Engineer: The target is the large ribosomal subunit protein uL29 from Parachlamydia, and the binder is a nanobody. Residues are numbered sequentially along each chain.

Target sequence: MSKARELINQSLDELQASLSDKRKELYALVVAKKNTKKLEKPHRIPSLKKDIARLHTVIHAKTLQEQSQAV

Starting nanobody: QVQLVETGGGLVQPGGSLRLSCAASGFNISDYDFGWARQVPGKGLEWVSYIFYDGDTAYQDSVKGRFTISRDNAKSTVYLQMNSLKPEDTAVYYCATYRYDFSSGKTTDSWGQGTQVTVSS

Predicted starting complex, target first:
């Protein structure tokens, strides 16, 4: 679980890697829920979506910051 | 229809305080993340602080302990309390809001016009 403080200090590469890992986990949970109609940890899907949304916010902001500093 | 209006900027002496307000209209802010960024003319944009839709916050190291970001969803307003201001805090401060859309896979962002903060003796 990523806290906002930790995200602001990470590099774009680290953030992209975290995003990739969380998207893979979310996909696996969605597939598992569809196949069994039962989710062992019902809070996990909303929690992952929150983490993914935060990552996208920070990645987008850092990308704009880096673009603004080009000469 | 997202509109953001920053207010509260001005001229202040070193050590002083200012409170910036970001008034949002045209949407329910409860699902949105917000941030304050600043830019010195001729320099790049620098992120200062974030507040996420669930209330969690983050600060750049150079402002930690001096600046406090907060939100009031009922008033559709985000604030940045700036204390112990230094000349290097001089910049145009922008409020921005973000939302990730799971159906499209895209992040949308909207920005205010900015408010000037000048810290000078």
């Amino acid at each position: 679980m990523s806290k906002a403080r930790e995200l602001i200090n990470q590099s774009l590469d680290e953030l992209q890697a975290s995003l990739s890992d969380k998207r893979k986990e979310l996909y696996a949970l969605v597939v598992a829920k569809k196949n069994t109609k039962k989710l062992e940890k019902p809070h996990r899907i909303p929690s992952l979506k929150k983490d993914i949304a935060r990552l996208h916010t920070v990645i987008h902001a850092k990308t704009l910051q880096e673009q603004s500093q080009a000469v | 229809q997202v509109q953001l209006v920053e207010t509260g900027g001005g001229l202040v002496q070193p050590g002083g305080s200012l409170r910036l307000s970001c008034a949002a209209s045209g949407f329910n802010i409860s699902d949105y993340d917000f941030g304050w960024a600043r830019q010195v003319p001729g320099k790049g944009l620098e992120w200062v602080s974030y507040i996420f839709y669930d209330g969690d916050t983050a600060y750049q190291d150079s402002v930690k302990g001096r600046f406090t970001i907060s939100r009031d969803n009922a008033k559709s307003t985000v604030y940045l309390q700036m204390n112990s201001l230094k000349p290097e805090d001089t910049a145009v401060y922008y409020c921005a809001t973000y939302r990730y859309d799971f159906s499209s896979g895209k992040t949308t962002d909207s920005w205010g016009q900015g408010t000037q903060v000048t810290v000078s003796s």

Analyst: Nothing here has been measured in a binding experiment; the structures and every effect on binding are computed predictions.

Engineer: The first candidate is D56Y/Y100L, one change in CDR2 and one in CDR3. Does it outperform the starting design at binding?

Analyst: No, it is predicted to underperform, so the starting design stays as the baseline. The contacts can't say why. Neither the starting design nor this candidate settles into a placement on the target that the model trusts, so there is no reliable before and after for Asp56 or Tyr100.

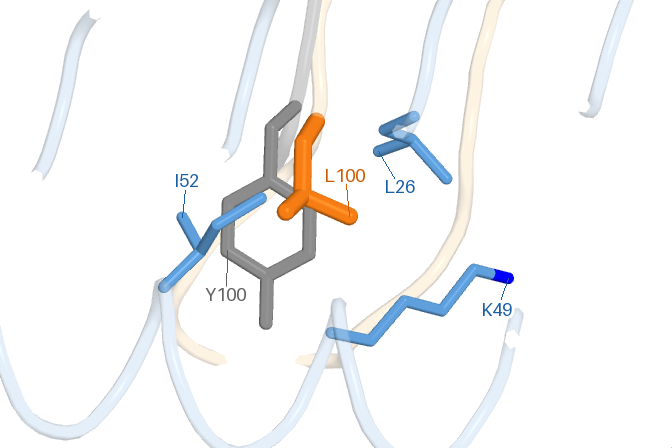
Close-up of Y100L with the old side chain in gray, the new one in orange and target residues Leu26, Lys49 and Ile52 in blue, the old binder being laid onto the new pose. Each close-up shows one of several predicted models, with close polar atoms joined by dashes; some don't hold up in repeat predictions, and the text doesn't count them.

Engineer: Next is Y50W/Y59W, which puts two tryptophans into CDR2. How does it fare against the target compared with the baseline?

Analyst: It is predicted to fare better, and it becomes the baseline. The model now finds a placement it trusts, with Trp50 against the target's Ala61 and Trp59 against the target's Arg5. A likely reason is that tryptophan offers a larger flat surface than tyrosine, for a small greasy residue in one case and a long arginine in the other. The two changes come together, so neither can be credited alone.

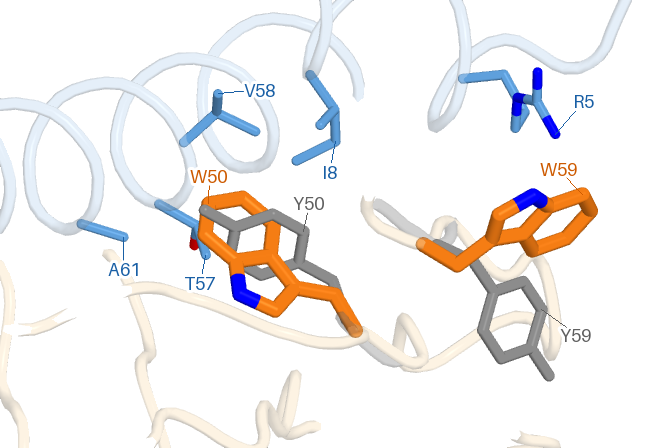
Close-up of Y50W/Y59W with target residues Arg5, Ile8, Thr57, Val58 and Ala61.

Engineer: Now F52L in CDR2 with F102T in CDR3. Should this candidate bind the target worse than the baseline?

Analyst: Yes, far worse by prediction, and the baseline is kept. In the baseline, Phe52 lies against the target's Ala4, Arg54, Thr57 and Val58, while Phe102 covers Lys49 and Ile52. With both changed, the trusted placement is gone. Both replacements are smaller and lack an aromatic ring, so the interface probably loses buried surface at two places at once.

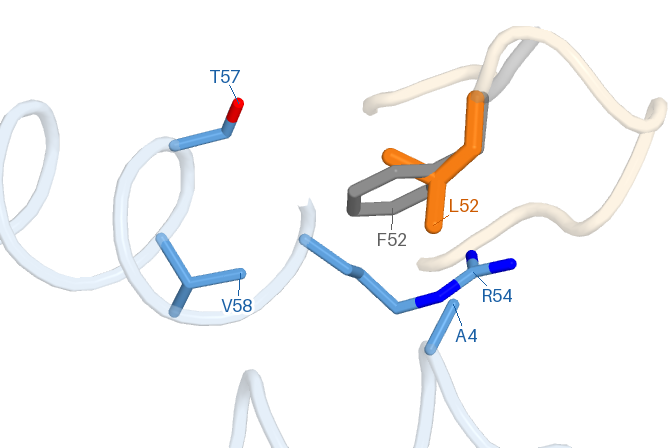
Close-up of F52L with target residues Ala4, Arg54, Thr57 and Val58, the variant being laid onto the earlier design's pose.

Engineer: Y98S/Y100I changes two CDR3 tyrosines. Does it outperform the baseline?

Analyst: No, it is predicted to underperform by a wide margin, and the baseline stands. Tyr98 rests on the target's Thr57 and His60, and Tyr100 on Ala53 and His56. Neither contact survives in a pose worth trusting. Serine is much too small to replace a tyrosine's surface, and isoleucine has no ring or hydroxyl, which may explain the drop. The pair can't be separated.

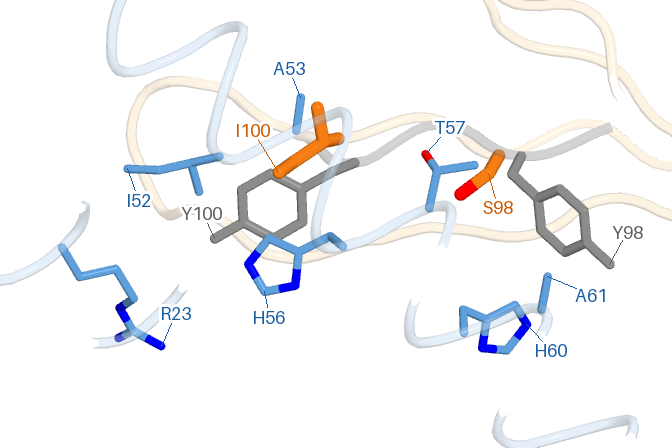
Close-up of Y98S/Y100I with target residues Arg23, Ile52, Ala53, His56, Thr57, His60 and Ala61.

Engineer: D56Y returns, this time with Y100Q. How does this candidate fare?

Analyst: Worse than the baseline, according to the predictions, so it isn't carried forward. Now there is a baseline contact to compare. The side chain of Asp56 hydrogen-bonds to the target's Ser2 and to the backbone of Ala4, and Tyr100 sits on Ala53 and His56. The candidate has no dependable pose. Tyrosine lacks aspartate's negative charge and glutamine lacks tyrosine's ring, so both positions plausibly lose something.

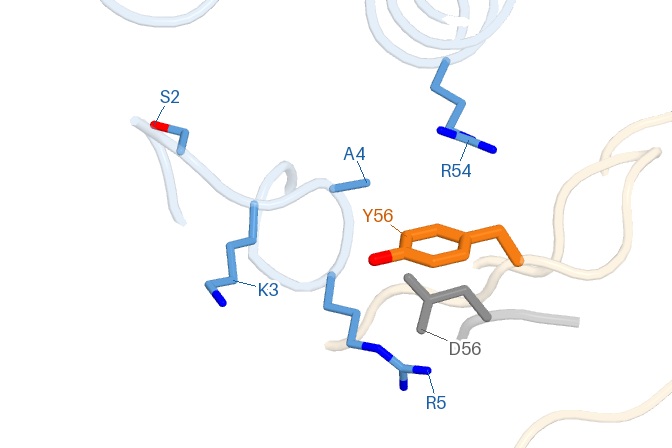
Close-up of D56Y with target residues Ser2, Lys3, Ala4, Arg5 and Arg54.

Engineer: Consider A58N/Y100I, again split between CDR2 and CDR3. Should it bind worse than the baseline?

Analyst: Yes, the model expects far worse binding, and the baseline remains. Ala58 nestles against the target's Ala4, Arg5 and Ile8. Asparagine is larger and polar, which probably suits that partly greasy spot less well. Y100I also gives up the tyrosine that touches Ala53 and His56, so the blame can't be divided.

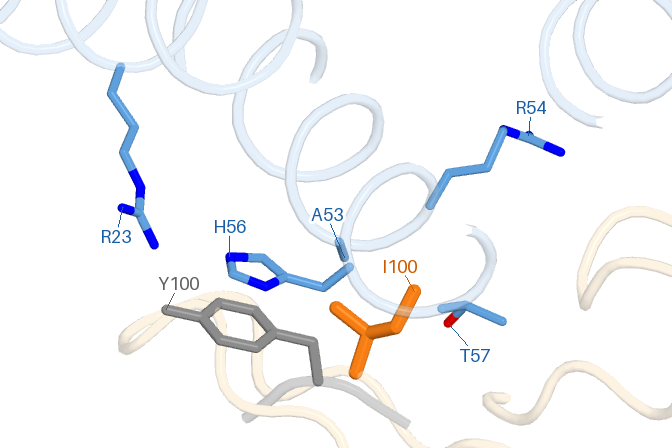
Close-up of Y100I with target residues Arg23, Ala53, Arg54, His56 and Thr57, the variant being laid onto the earlier design's pose.

Engineer: F52W/D56H/A58V makes three changes in CDR2. Does it outperform the baseline?

Analyst: No, it is predicted to underperform badly, and the baseline is unchanged. F52W keeps an aromatic ring but enlarges it, A58V adds bulk beside Ala4, Arg5 and Ile8 of the target, and D56H removes the acid that bonds to Ser2 and the Ala4 backbone. Crowding together with the lost acid is a reasonable guess, though the model offers no reliable pose to confirm it.

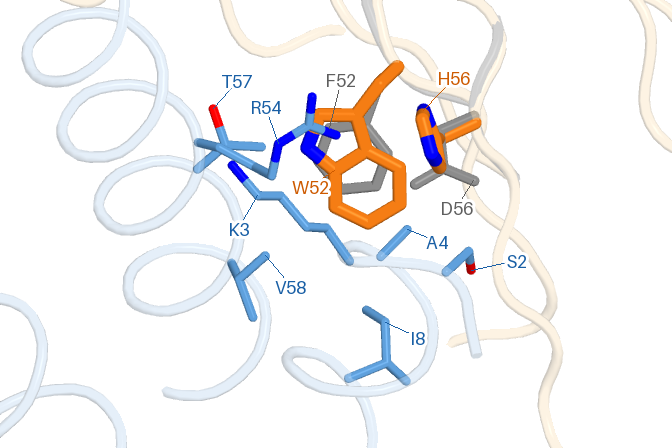
Close-up of F52W and D56H with target residues Ser2, Lys3, Ala4, Ile8, Arg54, Thr57 and Val58, the variant being laid onto the earlier design's pose.

Engineer: Y98F is a single change in CDR3, removing one hydroxyl. How does it compare with the baseline?

Analyst: It is predicted to fare better, and it becomes the new baseline. Phe98 keeps the contacts with the target's Thr57 and His60 and adds Ala61. Since this change stands alone, the gain belongs to it. The likely reason is that a ring without a polar group is more at ease next to alanine.

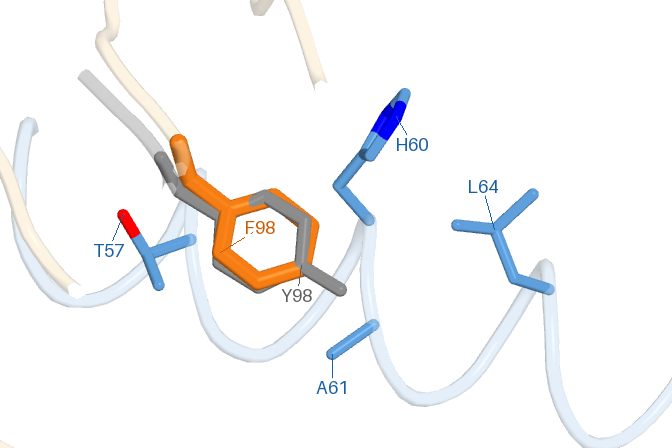
Close-up of Y98F with target residues Thr57, His60, Ala61 and Leu64.

Engineer: F52Q/D56I/Y100W comes next. Should this candidate bind worse than the baseline?

Analyst: Yes, much worse by prediction, so the baseline holds. Three established contacts are disturbed: Phe52 on Ala4, Arg54, Thr57 and Val58; Asp56 with Ser2 and Ala4; and Tyr100 on Ala53 and His56. Glutamine swaps a greasy ring for a polar chain, and isoleucine can't replace aspartate's hydrogen bonds, which probably hurts. Tryptophan at 100 keeps a ring, but its own effect is hidden by the other two.

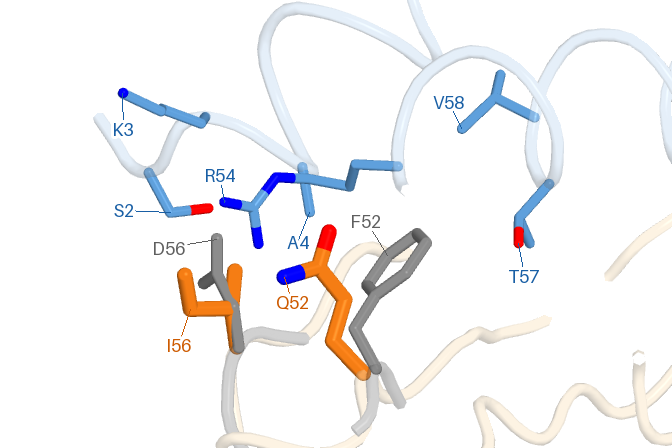
Close-up of F52Q and D56I with target residues Ser2, Lys3, Ala4, Arg54, Thr57 and Val58, the variant being laid onto the earlier design's pose.

Engineer: D33P/F52K/Y53Q reaches into CDR1 as well as CDR2. Does it outperform the baseline?

Analyst: No, the prediction is that it underperforms by a large margin, and the baseline stays. Asp33 hydrogen-bonds to the target's Thr57, Phe52 has its usual four neighbors, and Tyr53 lies on Lys50. No convincing pose remains. Proline's side chain can't form that hydrogen bond, and lysine at 52 would bring positive charge toward the target's Arg54, so a combined loss is plausible.

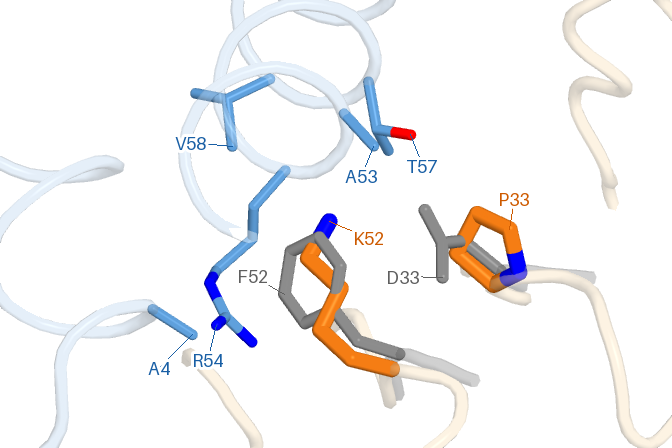
Close-up of D33P and F52K with target residues Ala4, Ala53, Arg54, Thr57 and Val58, the variant being laid onto the earlier design's pose.

Engineer: K106R is a lone change in CDR3, from one positive residue to another. How does it fare?

Analyst: About equally, in the model's estimate, so the baseline is retained. Neither Lys106 nor Arg106 keeps a steady contact with the target, which fits the flat result. Elsewhere the pose shifts a little around the target's Arg5: the backbone of Trp59 hydrogen-bonds to it, Asp61 forms a salt bridge with it, and binder Lys64 no longer sits close to its like charge. Those shifts bring no predicted advantage.

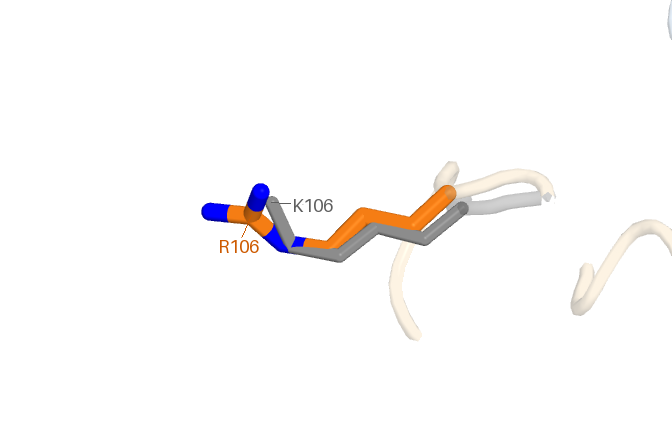
Close-up of K106R, with no target residue close enough to be drawn.

Engineer: D54E/Y100D/F102I keeps the charge at 54 but alters two CDR3 aromatics. Should it bind worse than the baseline?

Analyst: Yes, far worse is the expectation, and the baseline is kept. Asp54 makes a salt bridge with the target's Arg54, Tyr100 covers Ala53 and His56, and Phe102 covers Lys49 and Ile52. Losing two aromatic rings from CDR3 is the simplest explanation, but glutamate's extra length may matter too, and the candidate lacks a trustworthy pose.

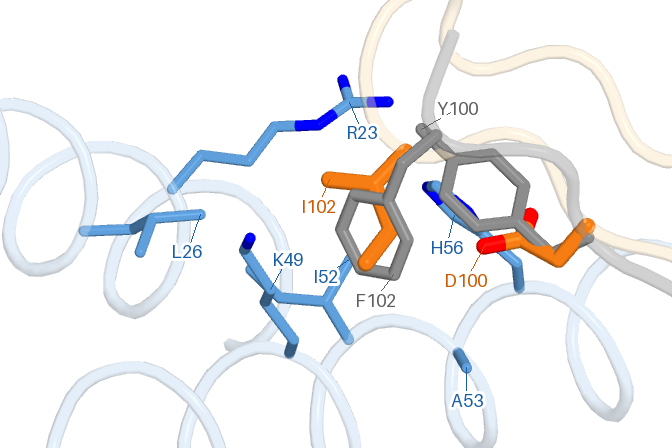
Close-up of Y100D and F102I with target residues Arg23, Leu26, Lys49, Ile52, Ala53 and His56.

Engineer: Y53K/D109N pairs a CDR2 change with one late in CDR3. Does it outperform the baseline?

Analyst: Yes, it is predicted to outperform, and it becomes the baseline. The contacts don't explain why. Tyr53 rests on the target's Lys50, whereas Lys53 only grazes Ala53. Asp109 hydrogen-bonds to His60 and lies against it; Asn109 keeps the packing but not the bond. On that count the interface looks slightly poorer, so the gain is best left unexplained and shared between the two changes.

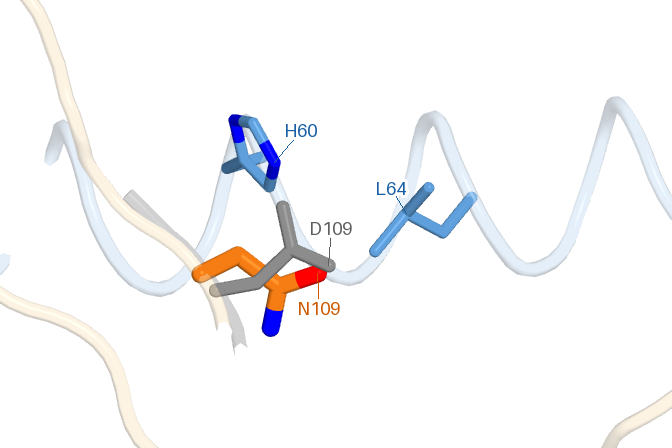
Close-up of D109N with target residues His60 and Leu64.

Engineer: T57K/A58I/F102M is the next candidate. How does it fare against the target?

Analyst: Far worse than the baseline, by prediction, so it is dropped, although the pose survives. The backbone of binder Thr57 loses its hydrogen bond to the target's Ser2, and Lys57 now lies loosely near Ala4 and Arg5. Ile58 keeps Ala4 and Arg5 but loses Ile8. Met102 still covers Lys49 and Ile52, Tyr100 gains Ile52, and the backbone of Leu45 loses its bond to Gln69. Placing lysine near a target arginine is probably unhelpful, but the contacts don't fully account for so large a drop.

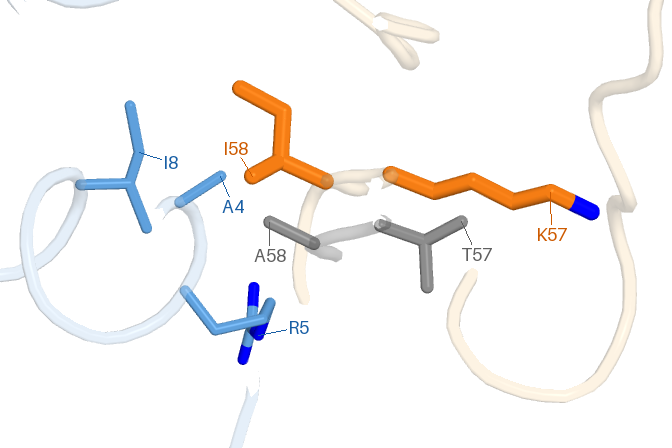
Close-up of T57K and A58I with target residues Ala4, Arg5 and Ile8.

Engineer: D54Y/F98Y restores the original tyrosine at 98 and removes an acid in CDR2. Should it bind worse than the baseline?

Analyst: Yes, far worse is predicted, and the baseline stands. Tyr98 keeps the target's Thr57 and His60 but loses Ala61, reversing the gain seen when Y98F was tried alone. Tyr54 trades the salt bridge with Arg54 for packing on Lys50, and Asp56 loses its bond to the Ala4 backbone. The reversal at 98 probably contributes, but the size of the drop isn't explained, and D54Y can't be judged from this pair.

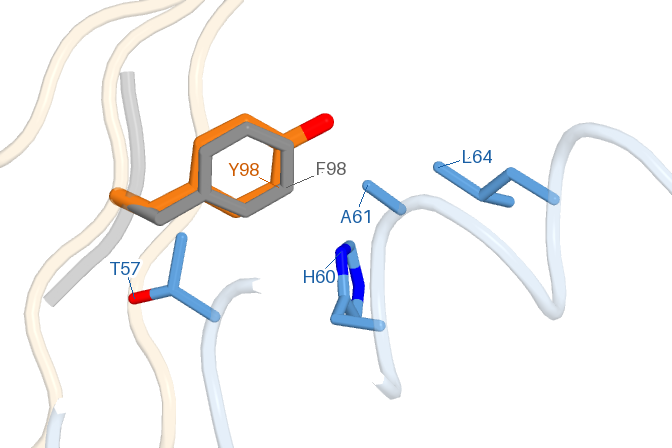
Close-up of F98Y with target residues Thr57, His60, Ala61 and Leu64.

Engineer: D54P/D56Y/Y100K removes both CDR2 acids and adds a lysine in CDR3. Does it outperform the baseline?

Analyst: No, it is predicted to fall far short, and the baseline doesn't change. Asp54 and Asp56 both form salt bridges with the target's Arg54, and Asp56 also bonds to Ser2 and to the backbones of Lys3 and Ala4. Tyr100 hydrogen-bonds to Arg23 while lying on Ala53 and His56. The candidate removes both negative charges facing Arg54 and points a positive one toward Arg23, a likely mismatch in charge.

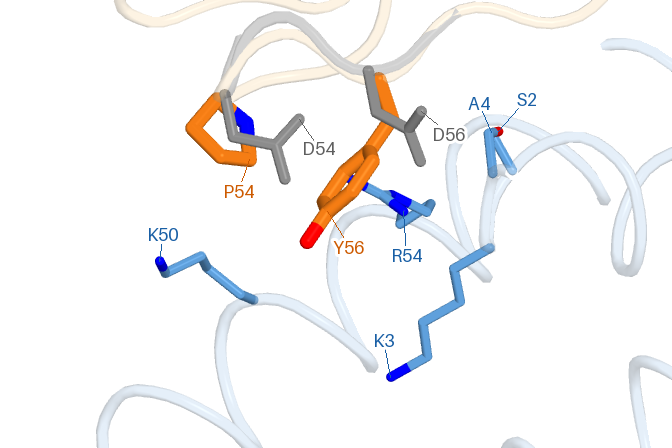
Close-up of D54P and D56Y with target residues Ser2, Lys3, Ala4, Lys50 and Arg54, the variant being laid onto the earlier design's pose.

Engineer: D33H/A58V changes CDR1 and CDR2. How does it compare?

Analyst: It is predicted to fare far worse than the baseline, which is kept. Asp33 bonds to and packs against the target's Thr57, and Ala58 fits against Ala4, Arg5 and Ile8. Neither arrangement persists in a reliable pose. Both replacements are bulkier than what they replace, so poor fit is a fair inference, without showing which one matters more.

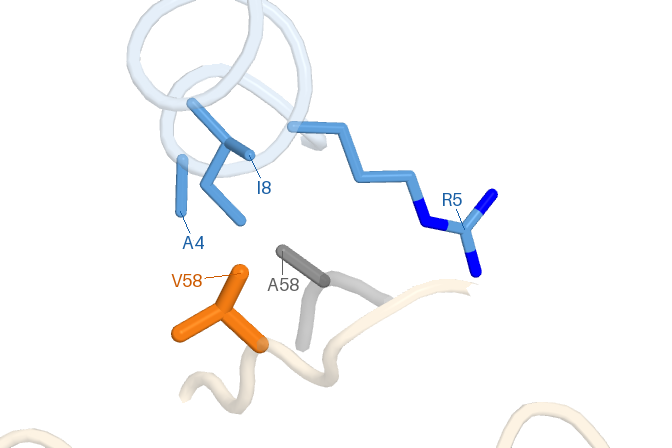
Close-up of A58V with target residues Ala4, Arg5 and Ile8.

Engineer: D56N/A58E/Y100H is next. Should it bind worse than the baseline?

Analyst: Yes, far worse according to the model, so the baseline remains. Asparagine is close to aspartate in size but has no charge to offer the target's Arg54. Glutamate is larger than alanine and charged, beside Ala4 and Ile8. Histidine is a smaller ring than tyrosine and has no hydroxyl where Tyr100 meets Arg23, Ala53 and His56. Any of these could contribute to the loss of a dependable pose.

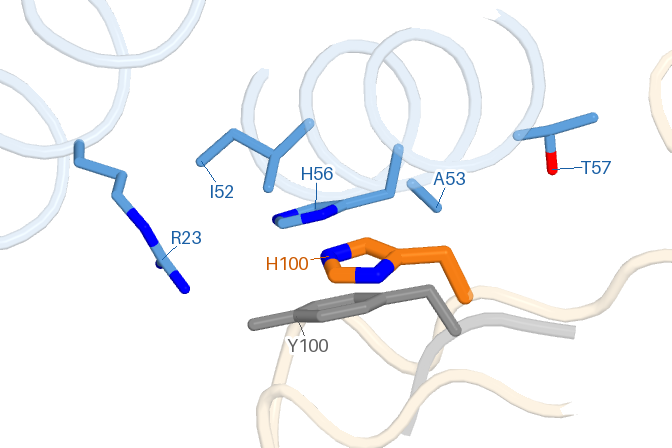
Close-up of Y100H with target residues Arg23, Ile52, Ala53, His56 and Thr57, the variant being laid onto the earlier design's pose.

Engineer: W50I/D54Y/F98I puts isoleucine at two positions and tries D54Y again. Does it outperform the baseline?

Analyst: Yes, it is predicted to outperform, and it becomes the baseline. Ile50 still packs on the target's Ile8, and Ile98 keeps Thr57, His60 and Ala61. Tyr54 gives up the salt bridge with Arg54 but lies across Lys50 and Arg54. The backbone of Trp59 gains hydrogen bonds to Arg5 and Asn9, while Phe52, Asp56 and Ala58 lose contacts with Ala4. Greasy isoleucines probably suit the nonpolar parts of this surface, but the three changes share the credit.

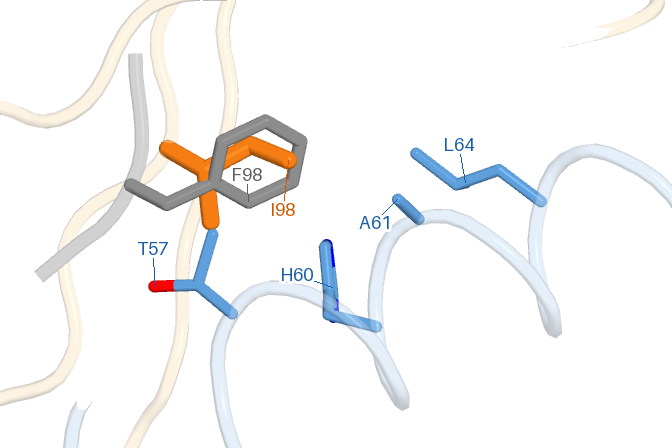
Close-up of F98I with target residues Thr57, His60, Ala61 and Leu64.

Engineer: Which design is the best overall, and how does it compare with the start?

Analyst: The W50I/D54Y/F98I candidate, which also carries Y59W, Y53K and D109N from earlier rounds. It is predicted to bind far better than the starting design, with a confident pose.

Final nanobody: QVQLVETGGGLVQPGGSLRLSCAASGFNISDYDFGWARQVPGKGLEWVSIIFKYGDTAWQDSVKGRFTISRDNAKSTVYLQMNSLKPEDTAVYYCATIRYDFSSGKTTNSWGQGTQVTVSS

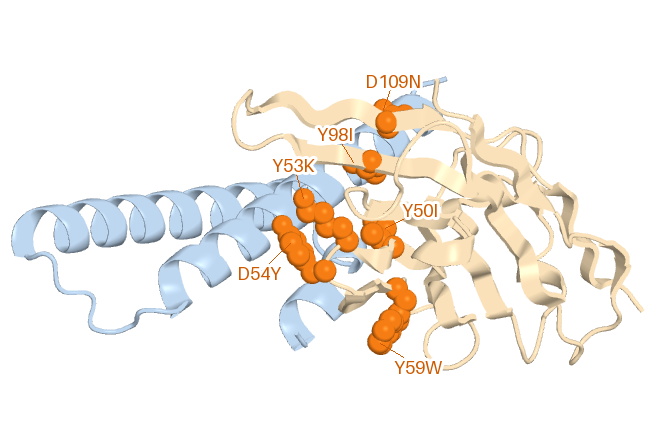
The whole final complex, with the target in pale blue, the binder in pale orange and the side chains that differ from the start as orange spheres.

Engineer: What does this target want from a binder?

Analyst: The predictions favor a mostly greasy surface with a few well-placed polar groups, laid against target helices rich in lysine and arginine.

In CDR2, they favor keeping Phe52 against Arg54, Thr57 and Val58: leucine, tryptophan, glutamine and lysine all appear in losing candidates. They favor a small Ala58 beside Arg5 and Ile8, and an acid at 56 for Arg54. Position 50 accepts tryptophan or isoleucine, and Trp59 serves Arg5. Tyrosine at 54 appears in one losing and one winning candidate, so its value depends on its company or remains unclear.

In CDR3, Tyr100 reaches Arg23, Ala53 and His56, and no replacement tried there is in a winning candidate. Phe102 covers Lys49 and Ile52, with a similar record. Position 98 favors a nonpolar side chain near Ala61; only Y98F is tested alone. In CDR1, Asp33 is worth keeping for Thr57.

What to avoid is extra positive charge close to the target's arginines, bulk or polarity at 58, and loss of the acid at 56. Most of these losses come from combined changes, so they are leanings, not proof about single residues. Position 106, away from the target, offers little to gain from a lysine-to-arginine swap.